Client: The target is a bacterial CHRD domain-containing protein: MKTSTIPVMAAALLAAGSASAAPASYYASLTGAAEATPNDSHGIGSSVVTFDLTAHVLTVDLSFVGLEGLSTASHIHCCTTTPGTGAAIVATETPTFTSFPTGVTGGIYSMMYNTLLPGSWNPAFIAANGGSVASAEAAFSAGLATGSAYLNIHSTEYPAGEIRGFLAPVPEPGQWGMLLMGLPVLLALARRRH

The starting minibinder is: DDDDDFEIIRQIFIALTQLKAPLKAARGSSRSPRKFIKRALKLALRLIKFLKRKYKHNRRIQQDLEIIIRIVERIIDILDD

A model of the two together, with the target as the first chain:
């Protein structure tokens, strides 16, 4: 029966995914409305994060514009008890991502982290998750996979966080193509006023 | 109006920044979508440059548009590799 086949295929796909060496990719759109204490900041951000648990590499690509305050720090927090909501402690490097642009209202950030290094993590996150780098890596990986990790940017106007977004799996490539096919239409609408 | 122009650019910003990693992962697999995406990005740059002229006296908007230009140029570089 088709229902019996579906569980077997799902288990096989999960097992194959667990054996994969490919890094998992996650994205977030950062807004003030998404902060734990929602705010009306006009700032927006976008991030793509990858975590390769086999190679022990975390990559963070982050862009933002329009902060109301001046940037002071950025982190990934993990792990909320309910996916997509709540607050969690800082998981990644403190006081902020290495070389994160501070004192600005917008910026571009790209960094790779060796997650075997304790300095890549908040010591409190390691302690809360079994006390080892390995157990912190596992907890962080699970938090990303379940939608319980978020990336935020702190600023002078919002010390607890100005914009944030929960990290979710990157949409299929076909969906990206559909979005880009809409760009000429959006550009045409914007230009017809001239 | 002016708010509509900036909202369209912010939506383009979000879409473009979310494409960078999937495009890097898909390098060398298909050439037709890359040419279409590159052409769309060059059209986006023309609109952004027009908006920079329109808002030439607004320092905050100038800074935001410069960041968006840098993002588009990085994505084009990915597509050229």
């Amino acid at each position: 029966m088709k229902t019996s086949t579906i569980p077997v295929m799902a288990a096989a796909l999960l097992a194959a995914g667990s054996a994969s060496a490919a890094p998992a990719s996650y994205y977030a759109s950062l807004t003030g409305a998404a902060e734990a204490t929602p705010n009306d900041s006009h700032g927006i951000g976008s991030s793509v994060v990858t975590f390769d648990l086999t190679a022990h590499v975390l990559t963070v690509d982050l862009s933002f514009v329009g902060l109301e305050g001046l940037s002071t720090a950025s982190h990934i927090h993990c792990c909320t008890t309910t996916p997509g909501t709540g607050a969690a402690i800082v998981a990644t490097e403190t006081p902020t991502f290495t070389s994160f642009p501070t004192g600005v209202t917008g910026g571009i950030y790209s960094m790779m982290y060796n997650t075997l290094l304790p300095g890549s993590w908040n010591p409190a996150f390691i302690a809360a998750n079994g006390g080892s780098v390995a157990s912190a890596e596992a907890a962080f990986s699970a938090g990303l996979a379940t939608g319980s990790a978020y990336l935020n940017i702190h600023s002078t106007e919002y010390p607890a966080g100005e914009i944030r977004g929960f990290l979710a799996p990157v949409p299929e490539p076909g969906q990206w193509g559909m979005l880009l096919m809409g760009l000429p239409v959006l550009l045409a609408l914007a230009r017809r006023r001239h | 109006d002016d708010d509509d122009d900036f909202e369209i650019i912010r939506q383009i910003f979000i879409a473009l920044t979310q494409l960078k990693a999937p495009l890097k992962a898909a390098r060398g697999s298909s050439r037709s979508p890359r040419k279409f995406i590159k052409r769309a990005l060059k059209l986006a740059l023309r609109l952004i440059k027009f908006l920079k002229r329109k808002y030439k006296h607004n320092r905050r908007i100038q800074q935001d548009l410069e960041i968006i230009i840098r993002i588009v140029e990085r994505i084009i570089d990915i597509l050229d590799d």

Consultant: All structures and outcomes here are computed predictions, with nothing measured in an assay.

Client: What does Q18->A do? Q18, in the binder's first helix, rests against target Y27 and hydrogen-bonds to target S29.

Consultant: The mutant ranks about level with the start, which remains the running best. Alanine makes no lasting target contact, so the glutamine's interactions seem dispensable.

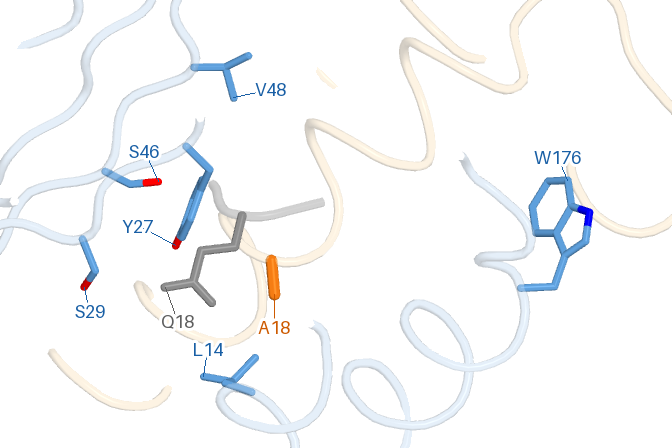
Q18->A near target Y27 and S29, with the old side chain gray, the new one orange and target residues blue. Each close-up shows one of several predicted models, with close polar atoms joined by dashes; some don't hold up in repeat predictions, and the text doesn't count them.

Client: And Q18->A + R70->Q? R70, in the third helix, lies against target I108.

Consultant: Again the ranking hardly moves. Q70 still meets I108, A18 grazes target L179, and binder F6 reaches target H42. The I108 contact apparently needs no positive charge.

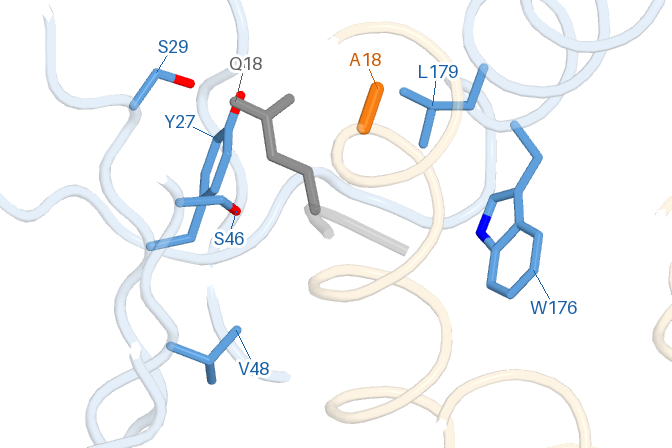
Q18->A with target Y27, S29 and L179.

Client: What about I12->L + R59->K? I12, in the first helix, touches target L183, while R59, in the third, has no regular partner on the target.

Consultant: This ranks far better and becomes the running best. L12 only brushes target L186, K59 stays off the interface, and binder P33 gains contact with target W176. These small differences don't explain so large a gain, and neither mutation can be credited alone.

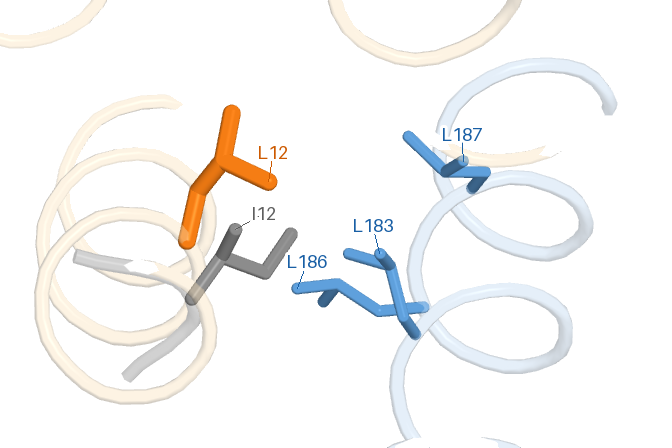
I12->L with target L183, L186 and L187.

Client: How does D64->L fare? D64, in the third helix, sits against target V65 and hydrogen-bonds to the backbone of target G66.

Consultant: It is predicted to weaken binding greatly, and no reliable bound arrangement emerges. Leucine can offer neither aspartate's charge nor its hydrogen bonding, which probably makes it a poor neighbor for this target loop.

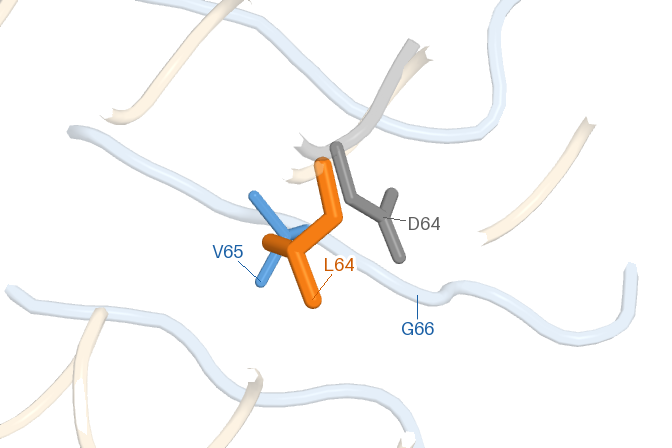
D64->L laid onto the earlier design's pose, beside target V65 and G66.

Client: Take F13->L + A26->E, both in the first helix. F13 covers target I44, G45, S46, S63, F64 and V65, whereas A26 has no lasting contact.

Consultant: The mutant ranks far worse, and its position on the target is uncertain. A flat ring can lie across strands, especially over a glycine, in a way leucine cannot. Losing it is the likely cause, though A26->E could contribute.

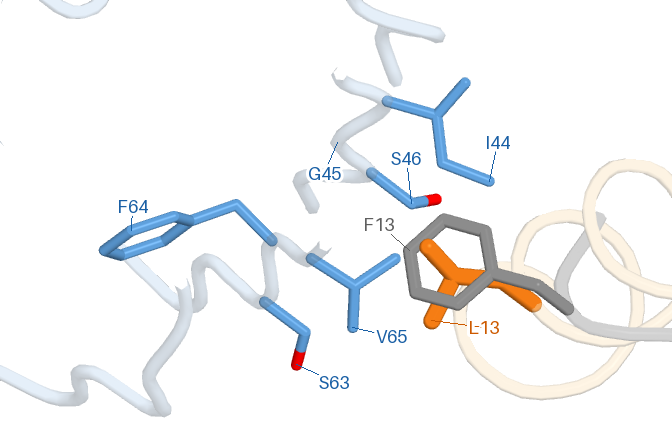
F13->L with target I44, G45, S46, S63, F64 and V65.

Client: What happens with Q18->A + I37->A? In the running best, Q18 just grazes target Y27, and I37, in the second helix, has no consistent target contact.

Consultant: It ranks worse. The binder shifts, with A18 skimming target L179 and A37 making no contact. Binder F6, A15 and L19 gain target H42, L183 and L180 respectively, while binder P33 loses target W176 and binder I67 loses target I108. Since Q18->A was harmless in the starting design, I suspect I37 helps support the binder's shape.

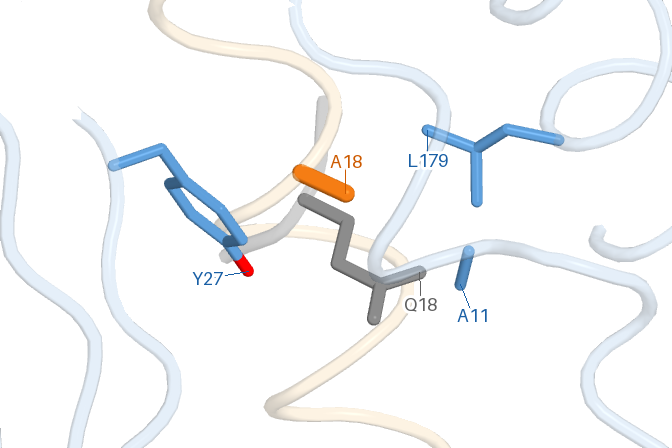
Q18->A with target A11, Y27 and L179.

Client: And F13->G + L16->F? F13 spans the target's strands, and L16, one turn along, has no persistent target contact.

Consultant: Predicted binding is much weaker, with no dependable placement. Glycine removes the ring and tends to destabilize helices, and a phenylalanine nearby apparently cannot compensate, or may itself interfere.

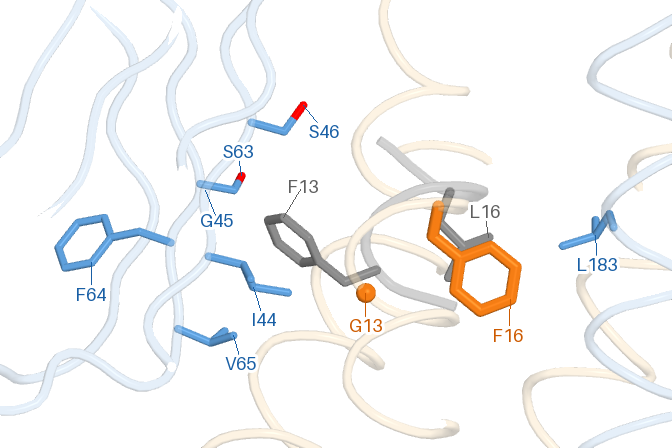
F13->G + L16->F with target I44, G45, S46, V65 and L183.

Client: What of L43->I + L47->S in the second helix? L43 lightly touches target L187, and L47 lightly touches target A190.

Consultant: This ranks far worse. Neither new residue holds a target contact, although binder R60 gains a hydrogen bond to the target's G66 backbone and a salt bridge to its E68. Losing such light contacts hardly explains the drop. Isoleucine and serine both favor helices less than leucine, so the binder's fold may suffer.

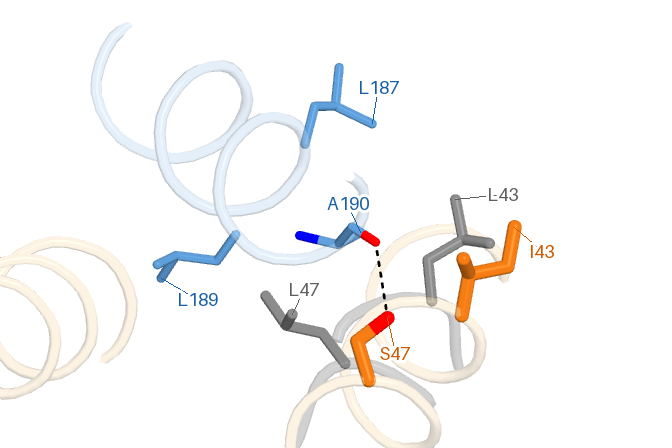
L43->I + L47->S with target L187, L189 and A190.

Client: How about K54->Y + D64->N? K54, in the second helix, has no stable target partner, and D64 meets target V65 and G66.

Consultant: The ranking falls a long way, and the complex cannot be modelled with confidence. Asparagine keeps aspartate's shape but loses its charge, hinting that the acid matters, though the tyrosine may share the blame.

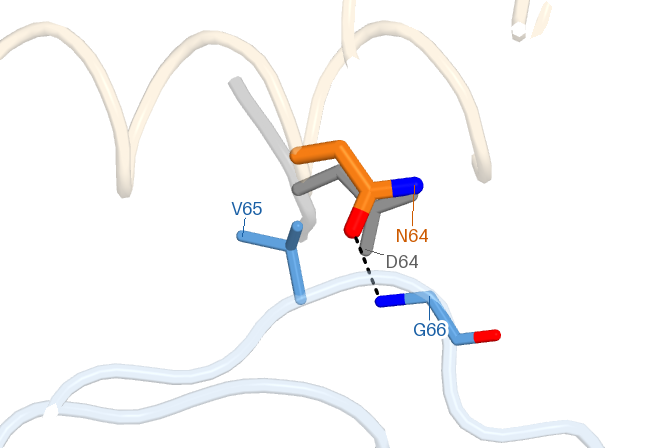
D64->N with target V65 and G66.

Client: Consider T17->L + D64->S. T17, in the first helix, nestles against target S46 and hydrogen-bonds to it, while D64 has the same partners as before.

Consultant: The pair is predicted to weaken binding sharply, leaving no trustworthy pose. Leucine cannot form threonine's hydrogen bond, and serine removes the acid. Either could be responsible.

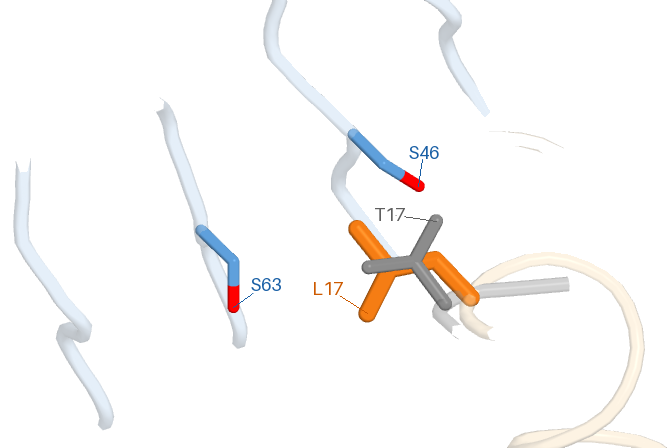
T17->L with target S46 and S63.

Client: What does I8->L do? In the running best, this first-helix residue makes no sustained target contact.

Consultant: It ranks better and is carried forward as the running best. L8 settles against target L186 and A190. Binder A15 and L16 now meet target L183, and binder L19 meets target L180, though binder P33 leaves target W176. Leucine branches farther from the backbone than isoleucine, which probably helps it fit against this hydrophobic target helix.

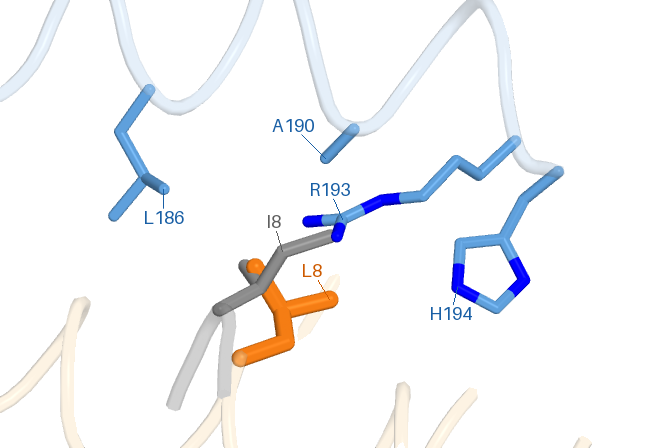
I8->L with target L186, A190, R193 and H194.

Client: And P22->Y + A40->L? P22, in the first helix, contacts target W176 and L179, and A40, in the second, contacts target L183.

Consultant: Together they are predicted to strengthen binding, and both enter the running best. Y22 lies against target P173, while L40 spans target L183, P184 and L187. Binder A21 and A26 gain target Y27 and P173 respectively, as binder Q18, L23 and A25 lose target L179, L180 and W176. Leucine plausibly fills hydrophobic space, and replacing proline may steady the helix, but their effects cannot be separated.

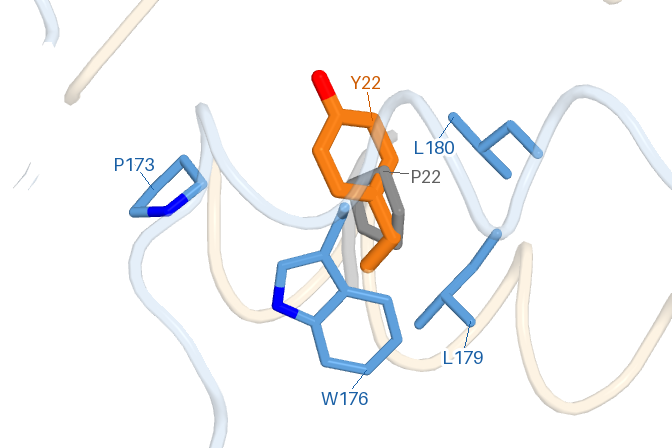
P22->Y with target P173, W176, L179 and L180.

Client: What about Q11->D + S29->K? Q11, in the first helix, leans on target L186, and S29, in a loop, skims target P173.

Consultant: The ranking is essentially unchanged, so neither is kept. D11 still touches L186, and K29 has no regular contact. Both positions seem peripheral enough to accept a charge.

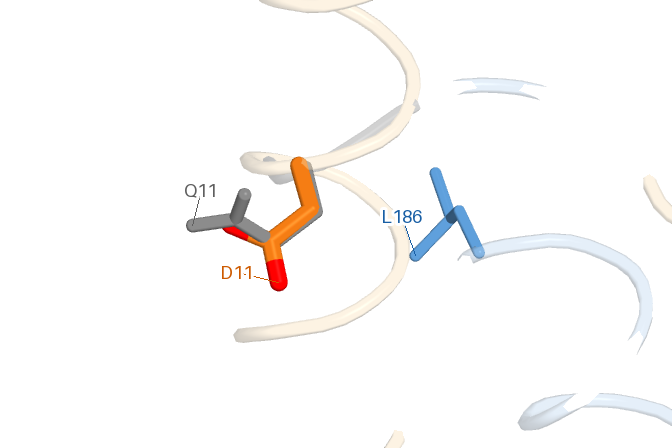
Q11->D with target L186.

Client: How does I67->A do? I67, in the third helix, fits against target V65, G106, G107 and I108.

Consultant: It ranks worse. Alanine only grazes target F64, V65, G107 and I108. Binder Q18 gains target W176, and binder D64 regains its hydrogen bond to target G66, which the running best lacks. Neither seems to make up for the lost hydrophobic bulk.

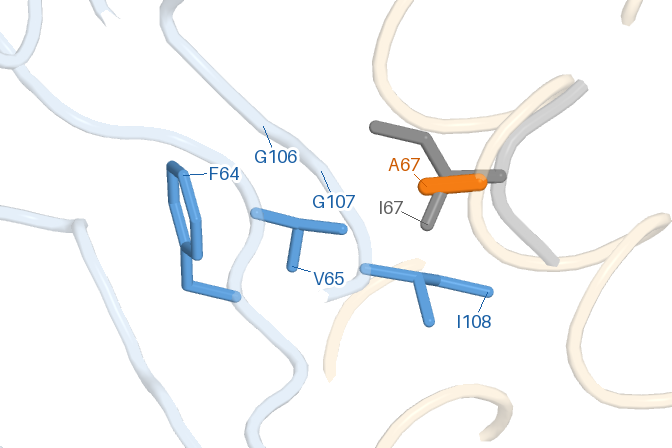
I67->A with target F64, V65, G106, G107 and I108.

Client: Take A15->Q + K24->R, both in the first helix. A15 touches target L183, and K24 forms a salt bridge with target D61.

Consultant: Predicted binding stays about the same, and the running best stands. Q15 contacts target G182 and L183 and hydrogen-bonds to the latter's backbone, while R24 preserves the salt bridge. Burying a polar group may cost what its new bond earns.

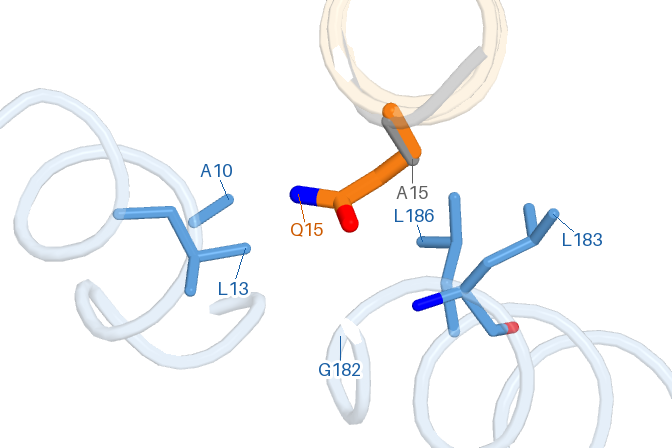
A15->Q with target G182, L183 and L186.

Client: And L12->F + L40->F? L12 rests on target L186, and L40 on target L183, P184 and L187.

Consultant: This mutant ranks worse. F12 adds target L187, F40 keeps P184 and L187 but loses L183, and binder Q18 picks up target W176. Two rigid rings may crowd a surface that leucines fit, although one alone could be the cause.

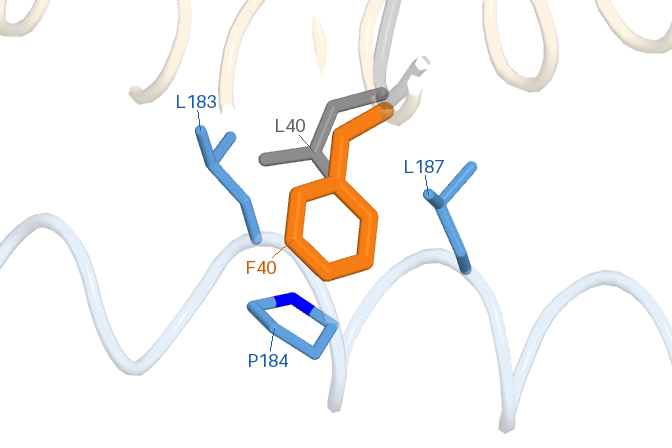
L40->F with target L183, P184 and L187.

Client: What happens with F13->I + L43->M? F13 still covers the strand patch around target G45, and L43 brushes target L187 and R191.

Consultant: The mutant is predicted to weaken binding markedly. I13 retains only target V65, while M43 lies against L187. Binder T17 loses its bond to target S46, binder A21 moves from target Y27 to V48, and binder A26 leaves target P173. The missing ring is the likeliest reason, though neither mutation is isolated.

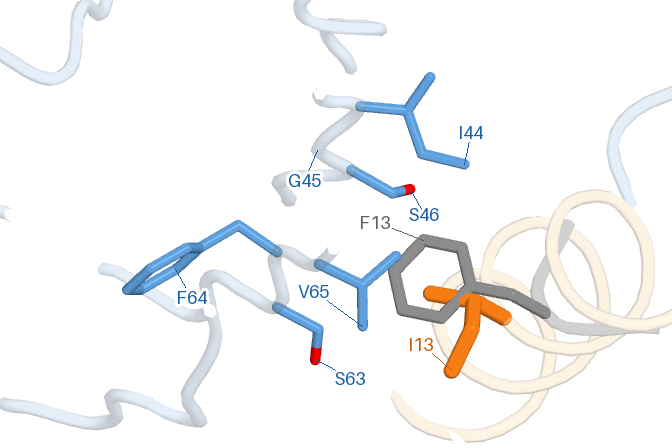
F13->I with target I44, G45, S46, S63, F64 and V65.

Client: What about L47->E + D64->E? L47 touches target A190, and D64 touches target V65.

Consultant: It ranks on a par with the running best, which stays. E47 keeps A190 and hydrogen-bonds to target H194, so this position need not be hydrophobic. E64 keeps V65. Unlike leucine, asparagine and serine, glutamate preserves the negative charge, which may be what position 64 needs, though the contacts don't show why.

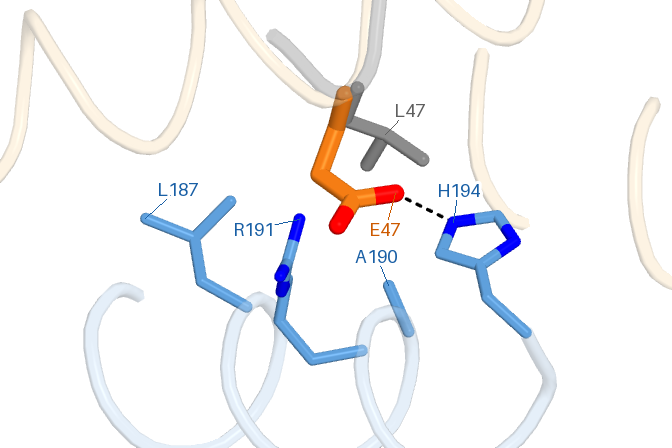
L47->E with target L187, A190, R191 and H194.

Client: Which design is best overall?

Consultant: The one carrying I8->L + I12->L + P22->Y + A40->L + R59->K. It ranks far better than the start and has a confidently predicted interface: DDDDDFELIRQLFIALTQLKAYLKAARGSSRSPRKFIKRLLKLALRLIKFLKRKYKHNKRIQQDLEIIIRIVERIIDILDD

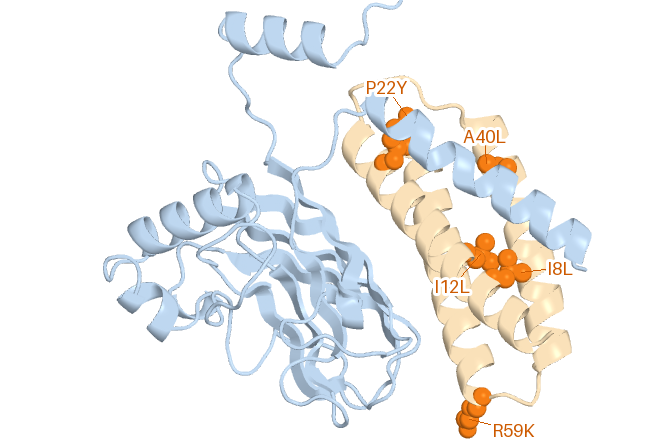
The whole final complex, with the target pale blue, the binder pale orange and side chains that differ from the start as orange spheres.

Client: So what does this target want from a binder?

Consultant: The predictions favor covering two surfaces. On the target's strands, they favor phenylalanine at binder position 13 over G45 and its neighbors, a bulky hydrophobic residue at 67 against V65 and I108, and an acid at 64. Binder T17 and K24 supply polar links to target S46 and D61, though their individual worth is unknown.

Along the target's hydrophobic helix, from L183 to A190, they favor leucines at binder positions 8, 12 and 40, with tyrosine at 22 against target P173 nearby. Only L8 has its benefit shown alone. Binder positions 11, 15, 18, 29 and 70 appear tolerant.

The predictions argue against removing the ring at 13, neutralizing 64, shrinking 67 or placing rings at both 12 and 40. They also suggest caution with smaller or less helix-friendly residues in the second helix, even where it makes little target contact.